# Variants of a minibinder against a DUF3168 domain-containing protein

Target, a DUF3168 domain-containing protein: MDMFKITTEVRALLLDNPNIVSLIEDKIFPVIAPESTEGDFITYQRDGYKQVYTKYGVADQIPYVNVVAVSDDYNRNQELAVLIYDTLSGDFRNPDIHIQLEDSTEDFIDGKFIQILQFSIQQK

Starting binder: MKKVLEALKEYLKKLAKKDPERKEVYEEAIKELEEIFKKELKSNEIYYIELDFSEKVAIDVALNPTKKGIYVVLQVLDGNKIIGILKEKVN

The two are predicted to dock like this:
Amino acid sequence: MDMFKITTEVRALLLDNPNIVSLIEDKIFPVIAPESTEGDFITYQRDGYKQVYTKYGVADQIPYVNVVAVSDDYNRNQELAVLIYDTLSGDFRNPDIHIQLEDSTEDFIDGKFIQILQFSIQQK
Amino acid sequence: MKKVLEALKEYLKKLAKKDPERKEVYEEAIKELEEIFKKELKSNEIYYIELDFSEKVAIDVALNPTKKGIYVVLQVLDGNKIIGILKEKVN
Repeated sequence: MDMFKITTEVRALLLDNPNIVSLIEDKIFPVIAPESTEGDFITYQRDGYKQVYTKYGVADQIPYVNVVAVSDDYNRNQELAVLIYDTLSGDFRNPDIHIQLEDSTEDFIDGKFIQILQFSIQQK
Repeated sequence: MKKVLEALKEYLKKLAKKDPERKEVYEEAIKELEEIFKKELKSNEIYYIELDFSEKVAIDVALNPTKKGIYVVLQVLDGNKIIGILKEKVN
């Protein structure tokens, strides 16, 4: 059970895109990247569940995952963010899920450009 | 991987003393981690362990292999706030 979490599927999808791998190799880390990490990288972590409300009450809970692109160059950061969006957005099989971008924020912290992409993940 | 488990347990025990309101959460987390680590976890693989205790309280554990050991991150979450964090490299 714990080994088949949805966040693991997110990492696998990112690694299957050769355009991402050509930019950052396998530097896709859960939660916080190791301090020795050089160059551009991606982190990901769960952000919680959003309850779906209807006129009959709560209908569903939807898990959210934040996927973060980190770069020391603005244009490369934007390019990496676009690749994340293109890779993760859509319908997938095994497991059957739909991943949708819900929010996107930009920040600049400690000399790094940061693009935070929040995705919802719904089982079909 | 025994050293990683002991580092996680030591931190959770410290949290149980500093944050007694959540003592049962930290003790249950230790038990769950012991069960997970009974499986043969590989030292060269990334693991993201998600432990849920209520709608608000969760503990996330990330294991990131590096050339010189395993970079261990543990976060205690209450809602969207981080109320405890461990970052440690374990050989």

Nothing here was measured; all structures and effects on binding are computed predictions.

## D60Y

After D60Y, the binder likely binds more loosely than the starting sequence, which is the template for each design until a better one replaces it. D60, on the binder's second strand, forms a salt bridge with target R46. Tyrosine removes the charge and adds bulk, either of which could explain why the design cannot be placed reliably on the target. D60 stays.

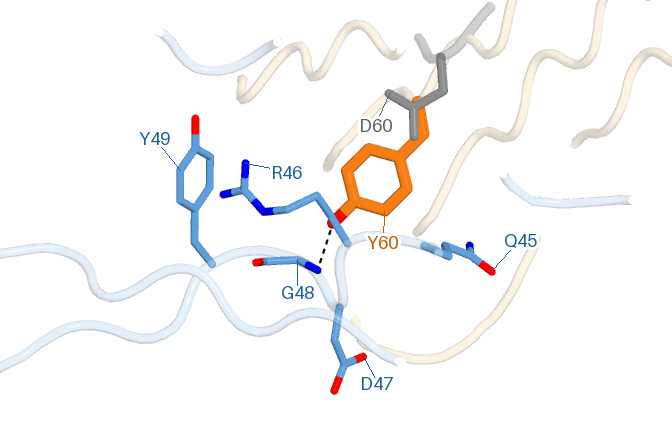
D60Y near target Q45 to Y49, with the old side chain in gray, the new one in orange and target residues in blue. Each close-up shows one of several predicted models, with close polar atoms joined by dashes; only those that persist from model to model count as bonds in the text.

## Y71R

With Y71R, binding is expected to stay level with the template. On the third strand, Y71 rests against target loop residues A33 and P34. Arginine instead meets target I32 and pairs with E35. Binder E50 also gains hydrogen bonds to the target backbone, while binder Y48 and A62 lose contact with target V31. Gains and losses appear to cancel, and the change is not kept.

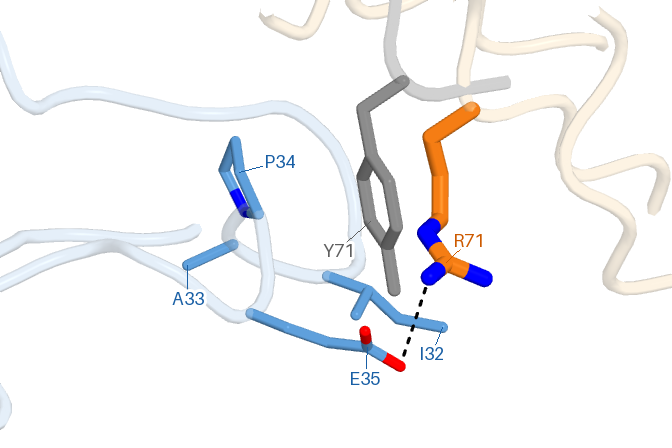
Y71R beside target I32, A33, P34 and E35.

## D52L

Against the template, D52L likely loses on binding. D52, on the binder's first strand, also forms a salt bridge with target R46. Leucine is similar in size but cannot pair with arginine, and no dependable complex emerges, which suggests that the carboxylate matters. D52 is retained.

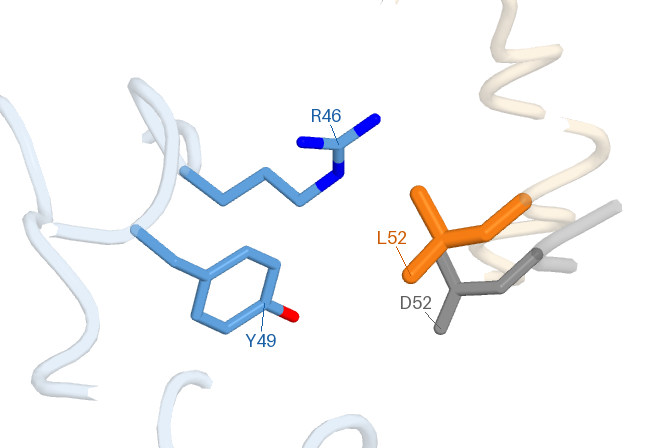
D52L with target R46 and Y49.

## S54D

Predicted affinity after S54D is essentially unchanged. Neither serine nor aspartate makes a lasting target contact from this binder loop, so the added charge presumably has no partner. The template stands.

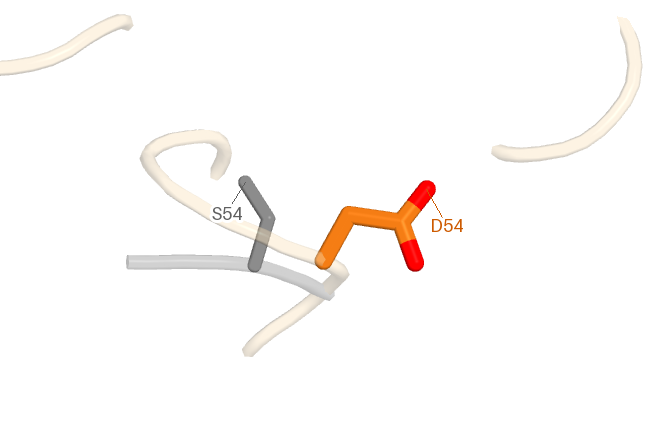
S54D, with the old binder overlaid on the new pose and no target residue close enough to draw.

## Y48W

The Y48W design should bind less tightly than the template. From the first strand, Y48 nestles among target T7, P30, V31, Y44 and Q45 and hydrogen-bonds to the backbone of R46. Tryptophan is aromatic too, but it is larger and lacks the hydroxyl, so it may fit this site poorly. Its binding mode is uncertain, and Y48 stays.

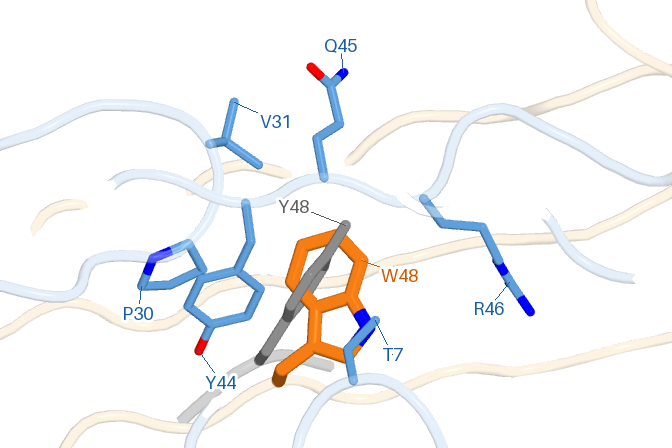
Y48W among target T7, P30, V31 and Y44 to R46.

## Y48L

According to the prediction, Y48L makes the binder worse at holding the target. Leucine remains hydrophobic but has neither tyrosine's reach nor a side-chain hydrogen-bonding group. Hydrophobicity alone therefore seems insufficient, although the modelled complex is too uncertain to show what leucine touches. The change is dropped.

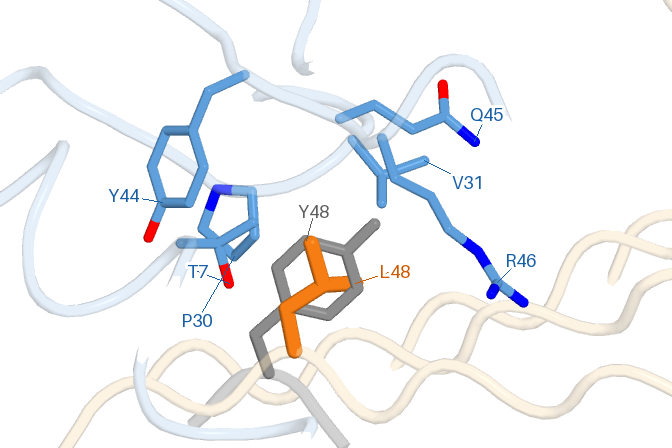
Y48L among target T7, P30, V31 and Y44 to R46.

## Y48R

After Y48R, the binder likely binds more weakly. Arginine is long and can donate hydrogen bonds, but it would replace tyrosine's ring with a positive charge near target P30, V31 and the like-charged R46. That mismatch may be why no convincing arrangement is found. The template keeps tyrosine.

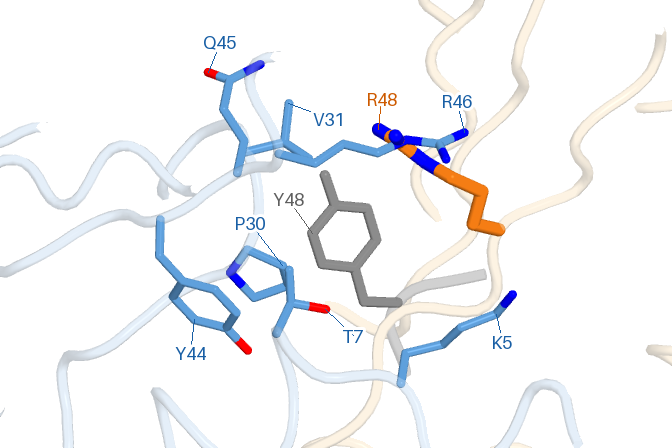
Y48R overlaid on the template's pose, with target residues including T7, P30, V31 and R46.

## L77F

With L77F, binding is expected to increase relative to the template. L77, on the third strand, has no stable target contact, whereas phenylalanine lies against target R46, D47 and G48. The larger, flat ring plausibly spans a gap that leucine cannot.

Binder E50 also gains hydrogen bonds to the backbone of target I6 and T7, and binder D52 gains one to target Y49, while some packing against target V31 and F29 is lost. This design becomes the template.

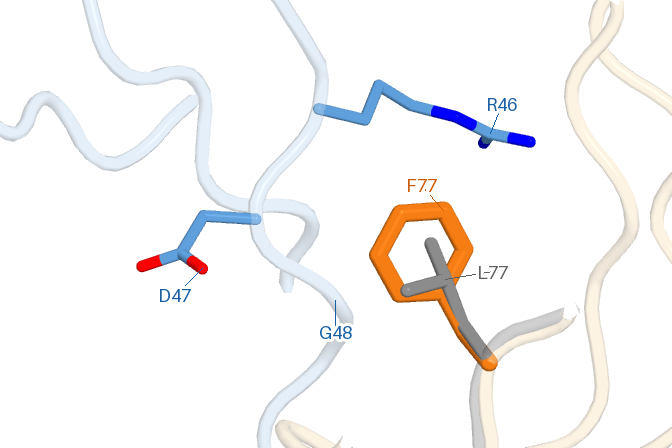
L77F with target R46, D47 and G48, the old binder overlaid on the new pose.

## Y48E+E55T

Against the new template, Y48E+E55T likely loses heavily on binding. Y48 ordinarily contacts target T7, P30 and Y44 to R46, while E55, in a binder loop, touches target Q61 and hydrogen-bonds to it through its own backbone. Neither replacement can be located reliably. The loss fits the other substitutions of Y48, but the share due to E55T is unknown. Both are discarded.

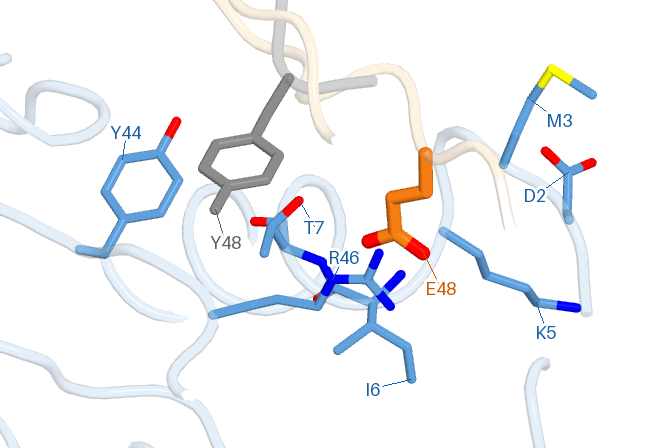
Y48E overlaid on the template's pose, with target residues including T7, Y44 and R46.

## N64Y

Predicted affinity after N64Y is reduced. In the template, N64 on the second strand touches target P30. Tyrosine keeps that contact, reaches target I32 and P34, and hydrogen-bonds to the I32 backbone. However, binder V73 parts from target I32, binder F77 from target G48, and binder G79 loses its backbone hydrogen bond with target Y49. The ring may gain locally at the expense of the wider fit, and N64 stays.

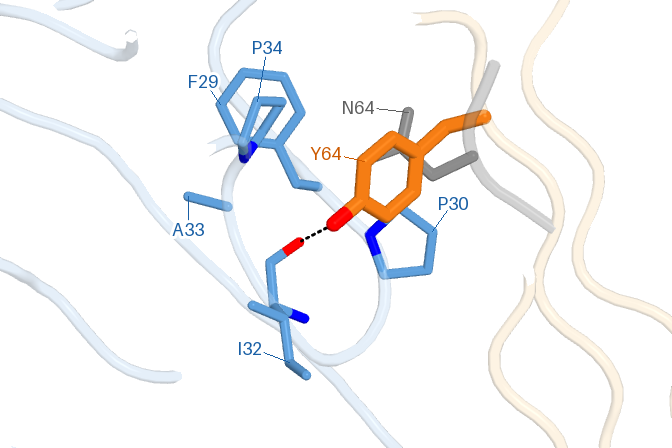
N64Y beside target F29, P30 and I32 to P34.

## I49Y

The I49Y design should bind far less tightly than the template. I49, on the first strand, makes a hydrophobic contact with F4 in a target helix. Tyrosine may be too long or too polar for that space, but the prediction settles on no clear complex. I49 is retained.

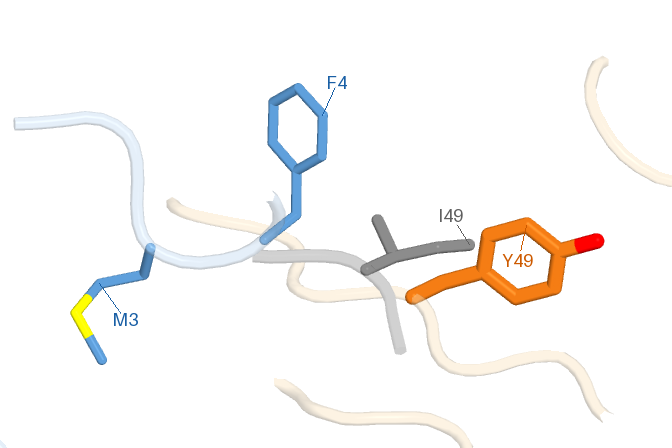
I49Y with target M3 and F4.

## I49V+D60L

According to the prediction, I49V+D60L makes the binder much worse at holding the target. Valine shortens the side chain that meets target F4, and leucine removes a charge that pairs with target R46. The bound arrangement is unresolved, and either change could be responsible. Neither is carried forward.

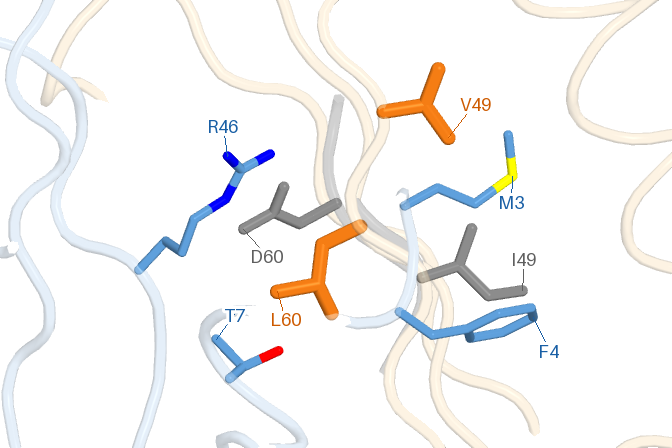
I49V+D60L overlaid on the template's pose, with target M3, F4, T7 and R46.

## L63V

After L63V, the binder likely binds as before. L63, on the second strand, only grazes target P30, and valine makes no persistent contact. There is apparently little to gain or lose from this conservative swap, and the template is unchanged.

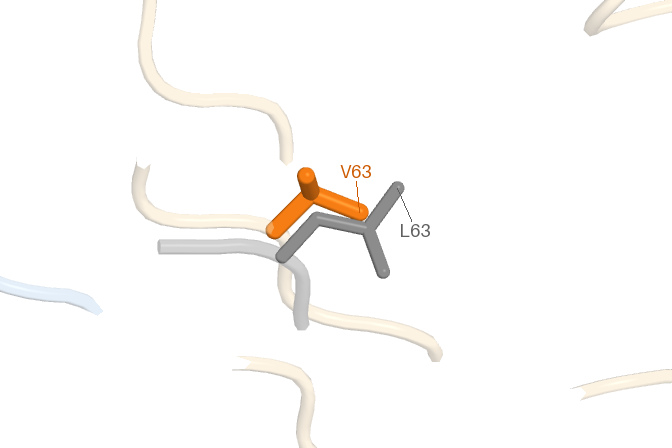
L63V, with no target residue near enough to be shown.

## E50Q+A58D

With E50Q+A58D, binding is expected to increase greatly relative to the template. E50, on the first strand, forms a salt bridge with target R46 and hydrogen bonds with M3, I6 and T7. Glutamine gives up the salt bridge but still touches R46 and bonds to T7. It also lies against target M3 and F4 and hydrogen-bonds to the F4 backbone, perhaps because an amide can donate a hydrogen where a carboxylate cannot. On the second strand, A58 scarcely reaches target R46, whereas aspartate sits against it, although without a modelled salt bridge.

The binder also shifts. The backbones of its L51 and I59 now hydrogen-bond to target R46, and its Y48 regains target V31. Binder I36, D52 and N64 lose contacts with target M3, Y49 and P30, respectively. Neither change can be credited alone, and both join L77F in the template.

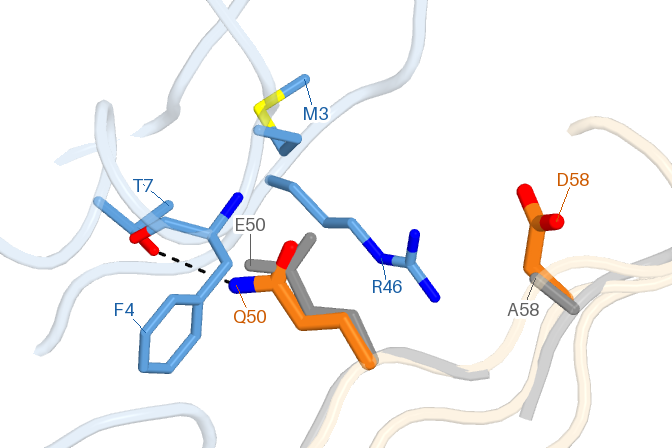
E50Q+A58D with target M3, F4, T7 and R46, the old binder overlaid on the new pose.

## A62I

Against this template, A62I likely loses on binding by a wide margin. The methyl group of A62, on the second strand, fits against target P30 and V31. Branched isoleucine probably needs more room than this close approach allows, and the design has no trustworthy placement. A62 stays.

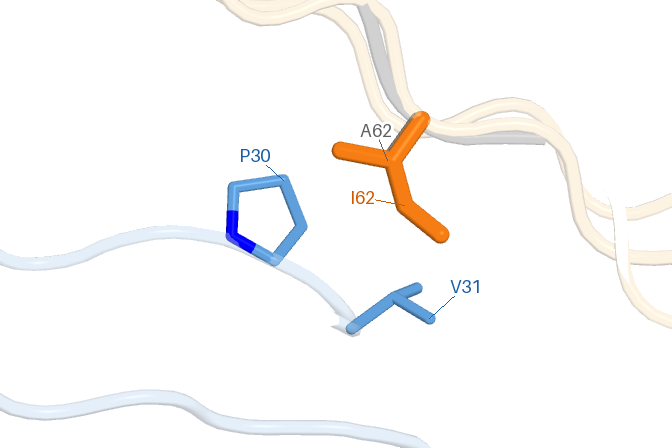
A62I overlaid on the template's pose, with target P30 and V31.

## I59K+Y71K

Predicted affinity after I59K+Y71K is sharply reduced. Binder I59 hydrogen-bonds through its backbone to target R46, and binder Y71 covers target A33, P34 and E35. Lysine might unsettle the second strand at position 59 or pack poorly at 71. Arginine was tolerated at 71 on an earlier template, but with no well-defined complex and no single-change comparison, the cause remains open. Both changes are dropped.

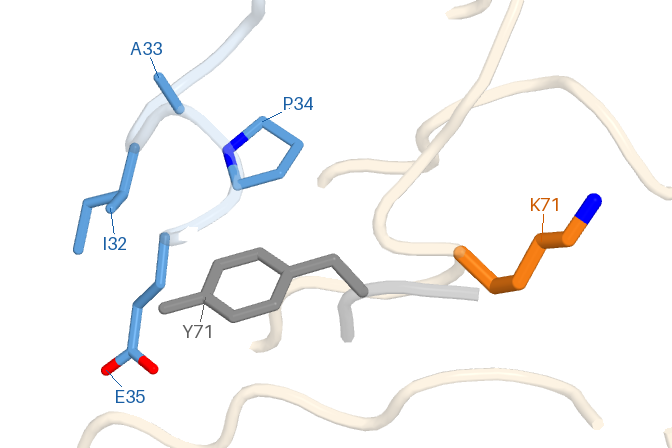
Y71K overlaid on the template's pose, with target I32 to E35.

## A62S+F77A

The A62S+F77A design should bind much less tightly than the template. Serine keeps alanine's contacts with target P30 and V31 and adds a hydrogen bond to the P30 backbone. F77 only brushes target Q45 in this template, and alanine there has no regular contact. Binder Q75 loses both its packing against target V31 and its hydrogen bond to target Q45. Burying a hydroxyl or removing the ring could each be costly, but these modest differences do not fully explain so large a loss. Neither change is kept.

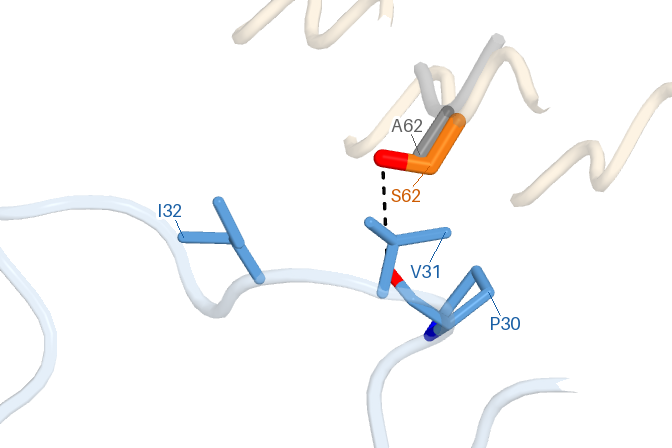
A62S beside target P30, V31 and I32.

## E50Q+A58D+L77F

The best design overall carries E50Q+A58D+L77F. It is predicted to bind far better than the starting binder, and its interface is modelled with confidence.

Final binder: MKKVLEALKEYLKKLAKKDPERKEVYEEAIKELEEIFKKELKSNEIYYIQLDFSEKVDIDVALNPTKKGIYVVLQVFDGNKIIGILKEKVN

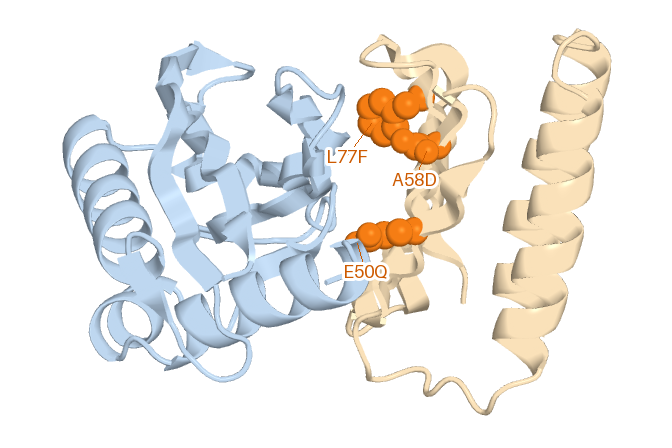
The whole final complex, with the target in pale blue, the binder in pale orange and the E50Q+A58D+L77F side chains as orange spheres.

## What the target wants from a binder

The predictions favor a binder whose strands surround target R46 with acidic side chains and backbone hydrogen bonds. Binder D52 and D60 supply salt bridges, D58 lies alongside, and L51 and I59 contribute their backbones. Not every neighbor needs a charge: together with D58, a neutral glutamine is favored at binder position 50, where it engages target M3, F4 and T7.

Tyrosine is preferred over every alternative tried at binder position 48, probably because it combines broad packing with a hydrogen bond. Isoleucine is favored at 49, and a small, nonpolar alanine at 62, facing target P30 and V31. Phenylalanine is favored over leucine at binder position 77, although its direct contact fades once the binder shifts. Binder N64, T66, Y71, V73, Q75 and K87 line the target loop from V31 to E35.

The predictions argue against replacing binder Y48, exchanging D52 or D60 for hydrophobic or aromatic residues, and adding bulk at 49, 62 or 64. The changes S54D, L63V and Y71R make little predicted difference. New local contacts appear useful only when they outweigh what the rest of the interface gives up.